# Minibinder variants against a DUF4440 domain-containing protein

The target is a DUF4440 domain-containing protein from Actinomycetota.

Target sequence: MEWEELLELEHRGWRSLCDGTGADFYGRLMTENGVMVLAHGHVFHRQNVIDSLSEAPPWRTYEITEERIIPLSESSAVLVYRGRAYREGADPVFTALMSSVYVRRGTEWALAVYQQTPVLEAVT

Starting binder: SPFDRELVSEKEYERGRKVVAEMMERNPEMKKFLKENPEAYEELLFLVAYFDGNPLFARDQWLEVKEEYRRKKQ

Computed backbone of the complex, before any changes:
Amino acid sequence: MEWEELLELEHRGWRSLCDGTGADFYGRLMTENGVMVLAHGHVFHRQNVIDSLSEAPPWRTYEITEERIIPLSESSAVLVYRGRAYREGADPVFTALMSSVYVRRGTEWALAVYQQTPVLEAVT
Amino acid sequence: SPFDRELVSEKEYERGRKVVAEMMERNPEMKKFLKENPEAYEELLFLVAYFDGNPLFARDQWLEVKEEYRRKKQ
């Protein structure tokens, strides 16, 4: 079972949040009833995501670490990882433990759930 | 507001001001509204700084602030 495509899709998603193409990317990737469960405590449906991403300034870059795949069926899996977002500095400005639930639709994977669990960084 | 302003450093506010300024340049309605409503500007700045201008929901935070301060003027 090849799950490497899911990690590549996740990277493409983060890159779309860095180059301003996120509305197009997530609008195509998300299932019709897909949701994002976001760090500010709101649940966005697919259209909310498309609308919100159209006007937002992107991240500068990102990092995915600690990735793990949890197969649910032959046609569904959860990708769990630590995501980090960067602006101008060397330290990340946003860190979250991420869960992305993918389901297969025909020959393609689609995103059914995208959940951010923000990580509070210790202040030193 | 339920948010504690002590949770946002001056460095985070500096980054937040840049993000809000970029949002305002992309949206003339937002720019006009925030200039006319300095309390709305300060609230949005806090939210953007606290969440680092998260691209997935920074616009939603603007829309909520806009609606809140529209209601206060009625």

Every structure and outcome here reflects a computed view of the interface, not a laboratory measurement.

## 1. Phe57Ser and Arg59Asn

When Phe57Ser and Arg59Asn are modeled in the starting binder, the complex is greatly destabilized. Phe57, in the binder's central loop, originally lies against target Leu38, Ala39, His40 and Phe44, while Arg59 in helix 4 forms a salt bridge with target Glu55. The variant cannot be placed reliably. Losing either the hydrophobic ring or the charge could be responsible, and the starting binder remains the working design.

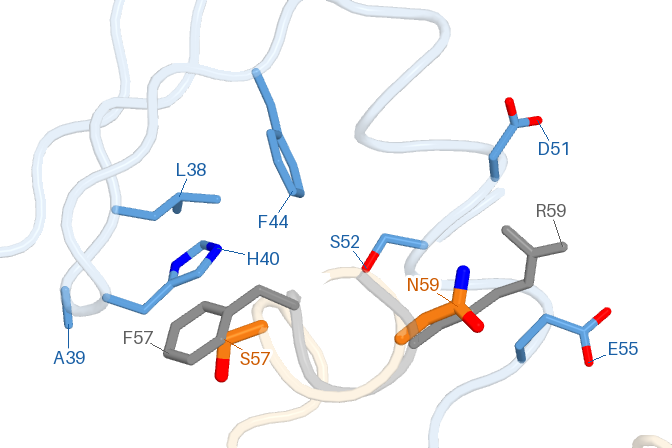
Phe57Ser and Arg59Asn near target Leu38, Phe44 and Glu55, with old side chains gray, new ones orange and target residues blue. Each close-up shows one of several predicted models, with close polar atoms joined by dashes; the text counts only contacts that most of the models share.

## 2. Asp52Met

The Asp52Met variant is predicted to perform far worse than the working design. Binder loop residue Asp52 touches target Trp59 and Val93, and its backbone hydrogen-bonds to target Arg87. Methionine yields no dependable binding geometry, possibly because its longer side chain lacks room.

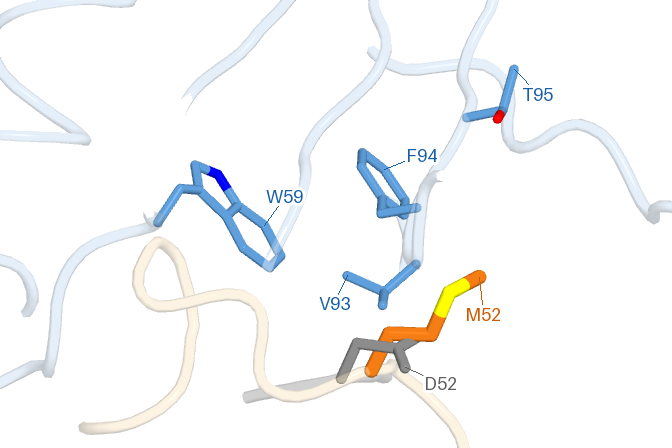
Asp52Met, superimposed on the earlier pose, beside target Trp59, Val93 and Phe94.

## 3. Arg26Glu and Leu56Ala

The form carrying Arg26Glu and Leu56Ala fares much worse than the working design in prediction. Binder Leu56 nestles among target Leu17, Met36, Leu38 and Leu53, while Arg26 in helix 1 hydrogen-bonds to the backbone of target Ala56. Alanine would underfill that hydrophobic patch and glutamate cannot donate that bond, but the variant's placement is too uncertain to confirm either explanation.

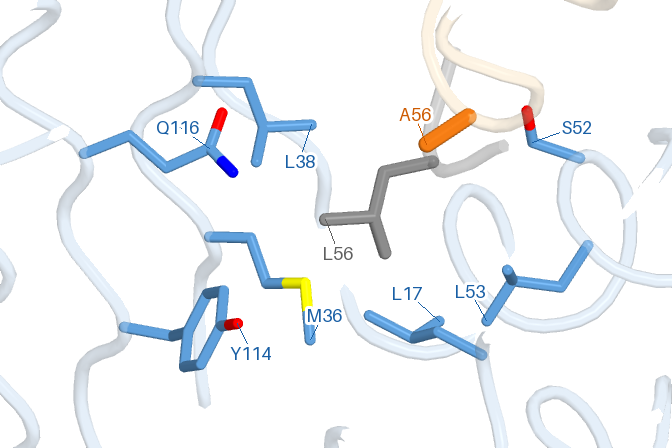
Leu56Ala, overlaid on the earlier pose, among target Leu17, Met36, Leu38 and Leu53.

## 4. Pro55Met

With Pro55Met, engagement with the target is expected to fade sharply. Binder Pro55 rests against target Pro58 and Trp59, and no convincing arrangement emerges for its replacement. Proline's compact ring may both fit this surface and hold the loop in shape.

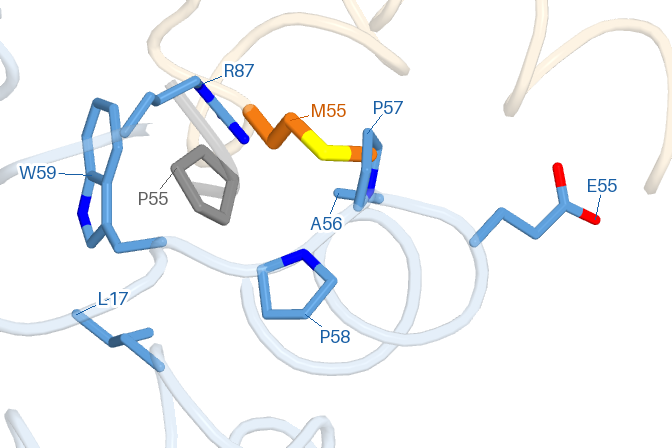
Pro55Met, placed on the earlier pose, near target Pro57, Pro58 and Trp59.

## 5. Asp52Gly

Asp52Gly is predicted to be a strongly affinity-enhancing substitution. Glycine gives up the contacts with target Trp59 and Val93 but keeps the backbone hydrogen bond to Arg87. Binder Phe51 now reaches target Ala39 and Phe94, and binder Glu64 meets target His42. Removing the side chain plausibly lets the loop settle more comfortably, consistent with methionine's poor showing. This variant becomes the working design.

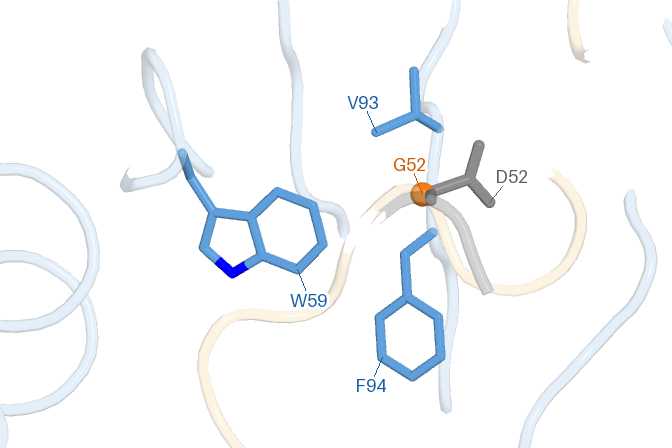
Asp52Gly beside target Trp59, Val93 and Phe94.

## 6. Leu56Met and Phe57Thr

When Leu56Met and Phe57Thr are modeled, the complex is destabilized. Binder Met56 stays in the hydrophobic patch and reaches target Tyr26 and Tyr114, but loses target Leu53 and the backbone hydrogen bond to Ser52. Binder Thr57 retains only target His40. A small polar side chain probably covers this surface poorly, though either substitution could account for the decline.

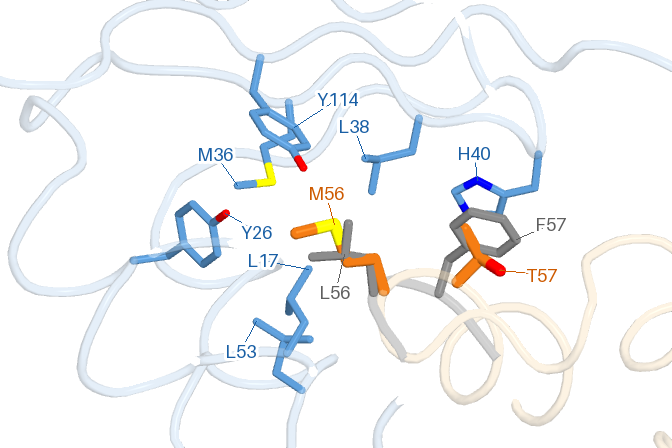
Leu56Met and Phe57Thr with target Tyr26, Leu38, His40 and Tyr114.

## 7. Gly53Val

Against the target, the Gly53Val variant is computed to perform far below the working design. The backbone of binder Gly53 hydrogen-bonds to target Arg87, whereas the variant finds no well-defined position. This stretch of loop may need a conformation that glycine adopts most easily.

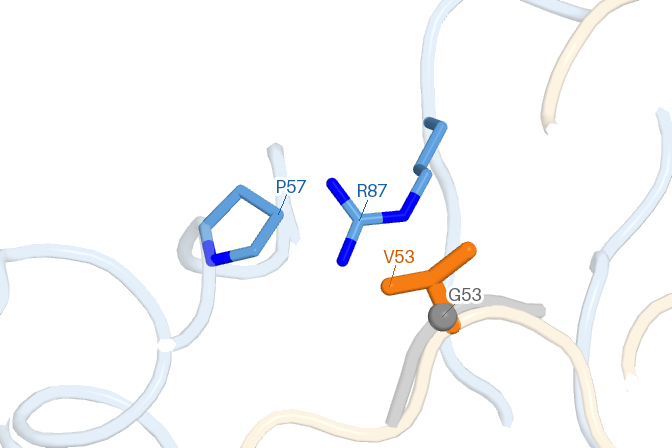
Gly53Val near target Pro57 and Arg87.

## 8. Asn54Ser and Asp60Met

The form with Asn54Ser and Asp60Met is predicted to do much worse than the working design. Binder Asn54 leans on target Trp59, while Asp60 in helix 4 hydrogen-bonds to target His40 and touches Phe44. Serine has less reach, and methionine is a poor hydrogen-bond acceptor. Either might matter, but there is no trustworthy new geometry to inspect.

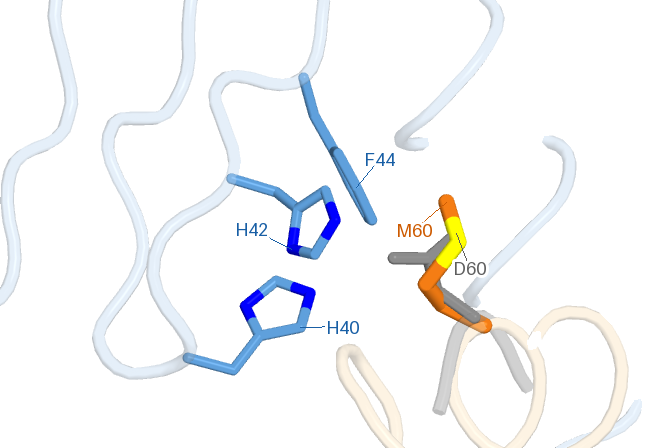
Asp60Met beside target His40, His42 and Phe44.

## 9. Phe3Tyr and Phe57Ile

With Phe3Tyr and Phe57Ile, predicted engagement intensifies. Near the binder's N-terminus, Tyr3 grazes target His40, where Phe3 has no lasting contact. Binder Ile57 keeps target Ala39 and His40 but drops Leu38 and Phe44. Binder Arg59 gains target Asp51, while binder Phe51, Pro55 and Leu56 each lose some packing. The contacts do not readily explain the improvement. Both substitutions enter the working design.

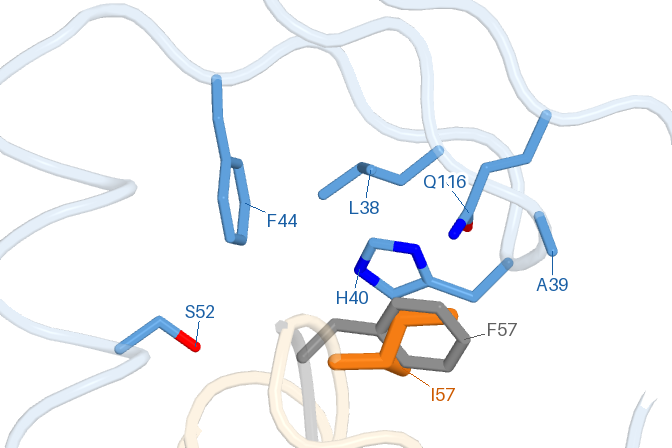
Phe57Ile near target Leu38, Ala39, His40 and Phe44.

## 10. Glu12Asp and Arg15Ala

Together, Glu12Asp and Arg15Ala enhance predicted affinity. In binder helix 1, Glu12 has no stable partner and Arg15 lies against target Val93; both replacements only skim that residue. New contacts appear along the target's C-terminal tail, where binder Leu7, Ser9 and Tyr50 meet target Glu121, Val123 and Leu120, respectively. Shorter side chains may let the binder shift toward this tail. Both substitutions are carried forward.

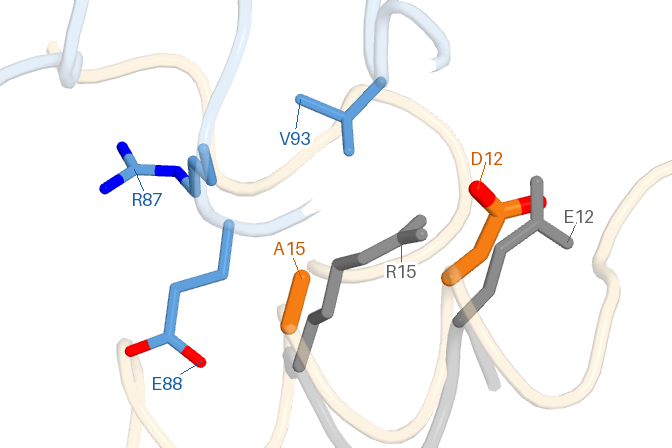
Glu12Asp and Arg15Ala near target Arg87, Glu88 and Val93.

## 11. Ile57Tyr and Ala58Trp

Modeling Ile57Tyr with Ala58Trp destabilizes the complex severely. Binder Ile57 now contacts target Leu38 and His40, and tyrosine adds Phe44. In helix 4, Ala58 only brushes target Ala56, whereas tryptophan spreads over target Glu55 to Pro57 and hydrogen-bonds to the Ser52 backbone. However, binder Phe51 loses target Phe94 and Pro118, and binder Asn54 loses its hydrogen bond to target Gln116. The added bulk may lever the loop out of place.

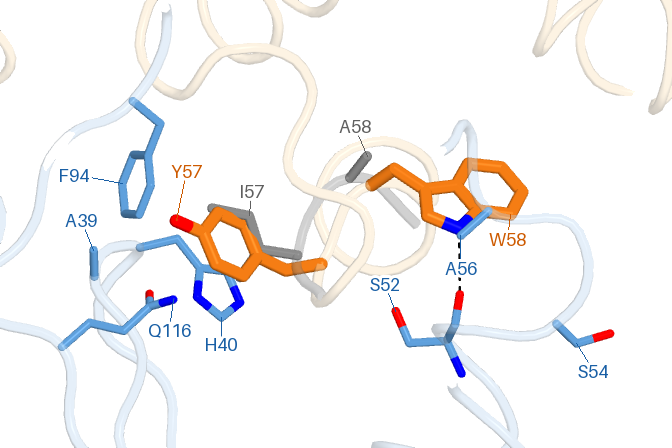
Ile57Tyr and Ala58Trp with target His40, Ser52, Ala56 and Gln116.

## 12. Glu6Arg and Lys11Arg

The variant with Glu6Arg and Lys11Arg is predicted to perform on par with the working design. Binder position 6 remains at the fringe of the target's tail despite the charge reversal. Arg11 in helix 1 preserves lysine's salt bridge to target Asp91, as expected for another positive side chain. Neither substitution is kept.

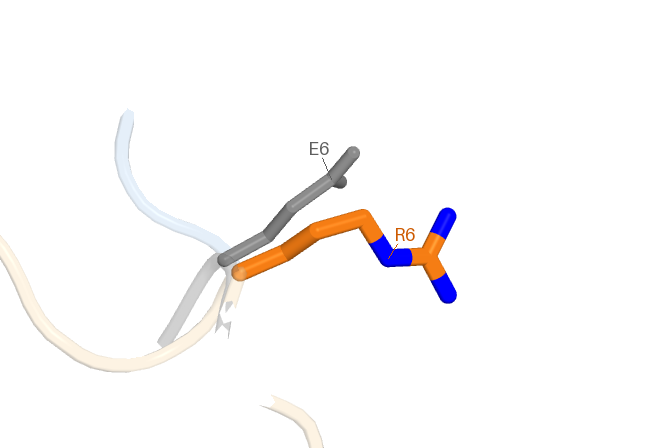
Glu6Arg, with no target residue near enough to draw.

## 13. Glu6Gln and Gly53Asp

The form bearing Glu6Gln and Gly53Asp falls far short of the working design in prediction. Binder Gln6 stays peripheral, while Asp53 keeps the backbone bond to target Arg87 and adds a salt bridge. Yet binder Gly52 loses its own bond to that arginine, and binder Phe51 leaves target Phe94 and Pro118. Given the valine result, loop distortion at position 53 is the likelier cause.

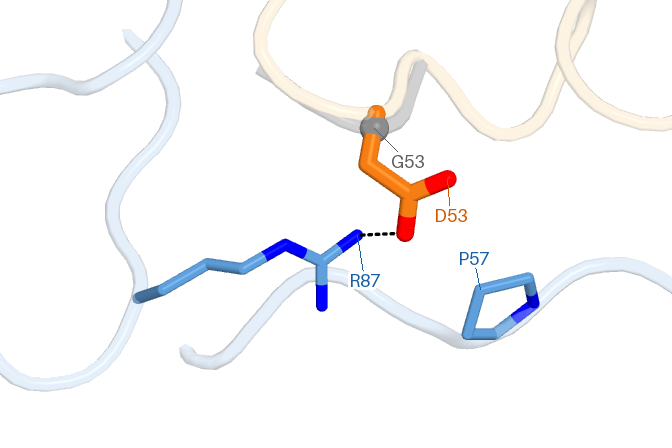
Gly53Asp beside target Pro57 and Arg87.

## 14. Tyr50Phe

With Tyr50Phe, engagement is expected to remain steady. Either ring at this position in binder helix 3 rests on target Leu120, suggesting that the hydroxyl contributes little. The working design retains tyrosine.

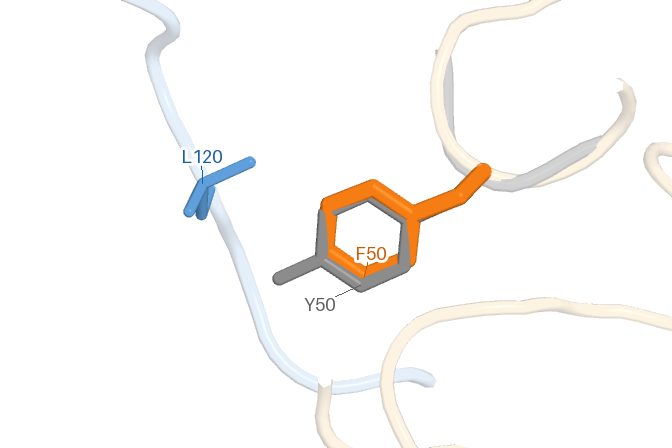
Tyr50Phe next to target Leu120.

## 15. Pro55Ile and Ala58Gly

Pro55Ile with Ala58Gly greatly reduces predicted affinity. Binder Pro55 now touches target Leu53 and Trp59; isoleucine keeps Trp59 but trades Leu53 for target Ala56 to Pro58. Binder Gly58 loses alanine's faint contact, and binder Leu7, Val19 and Phe51 each shed packing. Removing proline and introducing glycine could both loosen the junction between the loop and helix 4.

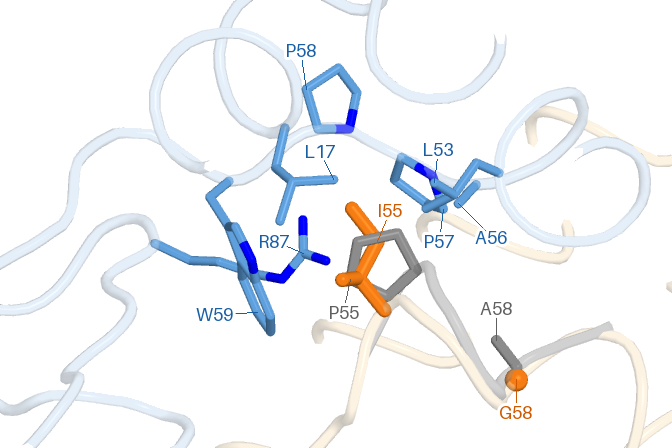
Pro55Ile and Ala58Gly near target Leu53, Ala56, Pro58 and Trp59.

## 16. Gly52Trp and Asp60Thr

When Gly52Trp and Asp60Thr are modeled, the complex is much less stable. Binder Trp52 keeps the backbone bond to target Arg87 and adds contacts with Val93, Phe94 and Pro118. Binder Thr60 lacks aspartate's hydrogen bonds to target His40 and His42, and binder Leu7 and Ser9 lose contacts with the target's tail. Crowding at position 52, the missing bonds, or both may be responsible.

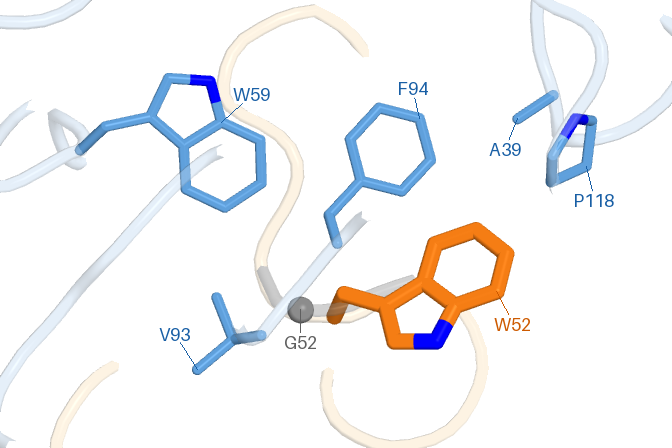
Gly52Trp among target Trp59, Val93, Phe94 and Pro118.

## The resulting design and what the target favors

The best design overall is variant 10, which carries Phe3Tyr, Glu12Asp, Arg15Ala, Asp52Gly and Phe57Ile. It ranks far above the start, and its interface is predicted with confidence.

Final binder: SPYDRELVSEKDYEAGRKVVAEMMERNPEMKKFLKENPEAYEELLFLVAYFGGNPLIARDQWLEVKEEYRRKKQ

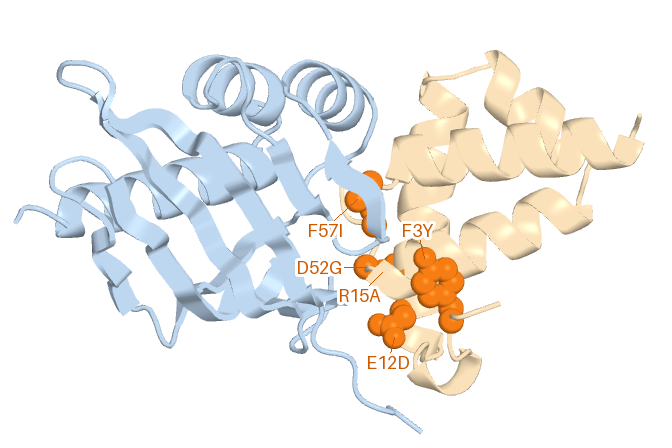
The whole final complex, with the target pale blue, the binder pale orange and side chains that differ from the start as orange spheres.

The predictions favor an interface centered on binder residues 51 to 60. Glycine is preferred at 52 and 53, where the backbone bonds to target Arg87; Asp52Gly is the only improvement isolated to one substitution. Binder Phe51 supplies an aromatic ring against target Ala39, His40, Phe94 and Pro118, although no variant replaces it. Proline is favored at binder position 55, against target Trp59.

Paired substitutions support the remaining preferences less directly. They point to binder leucine at 56 for target Met36, Leu38 and Leu53, and a hydrophobic residue such as isoleucine at 57. They also favor keeping the polar links from binder Asn54 to target Gln116, binder Arg59 to target Glu55, and binder Asp60 to target His40 and His42. Shorter side chains at binder positions 12 and 15 are favored together, while 11 tolerates lysine or arginine and 50 tolerates tyrosine or phenylalanine.

In the binder, the predictions argue against side chains at 52 and 53, small residues at 56 and 57, and combined bulk at 57 and 58. Extra local contacts are a poor guide when they come with lost packing at binder Phe51 or along the target's tail.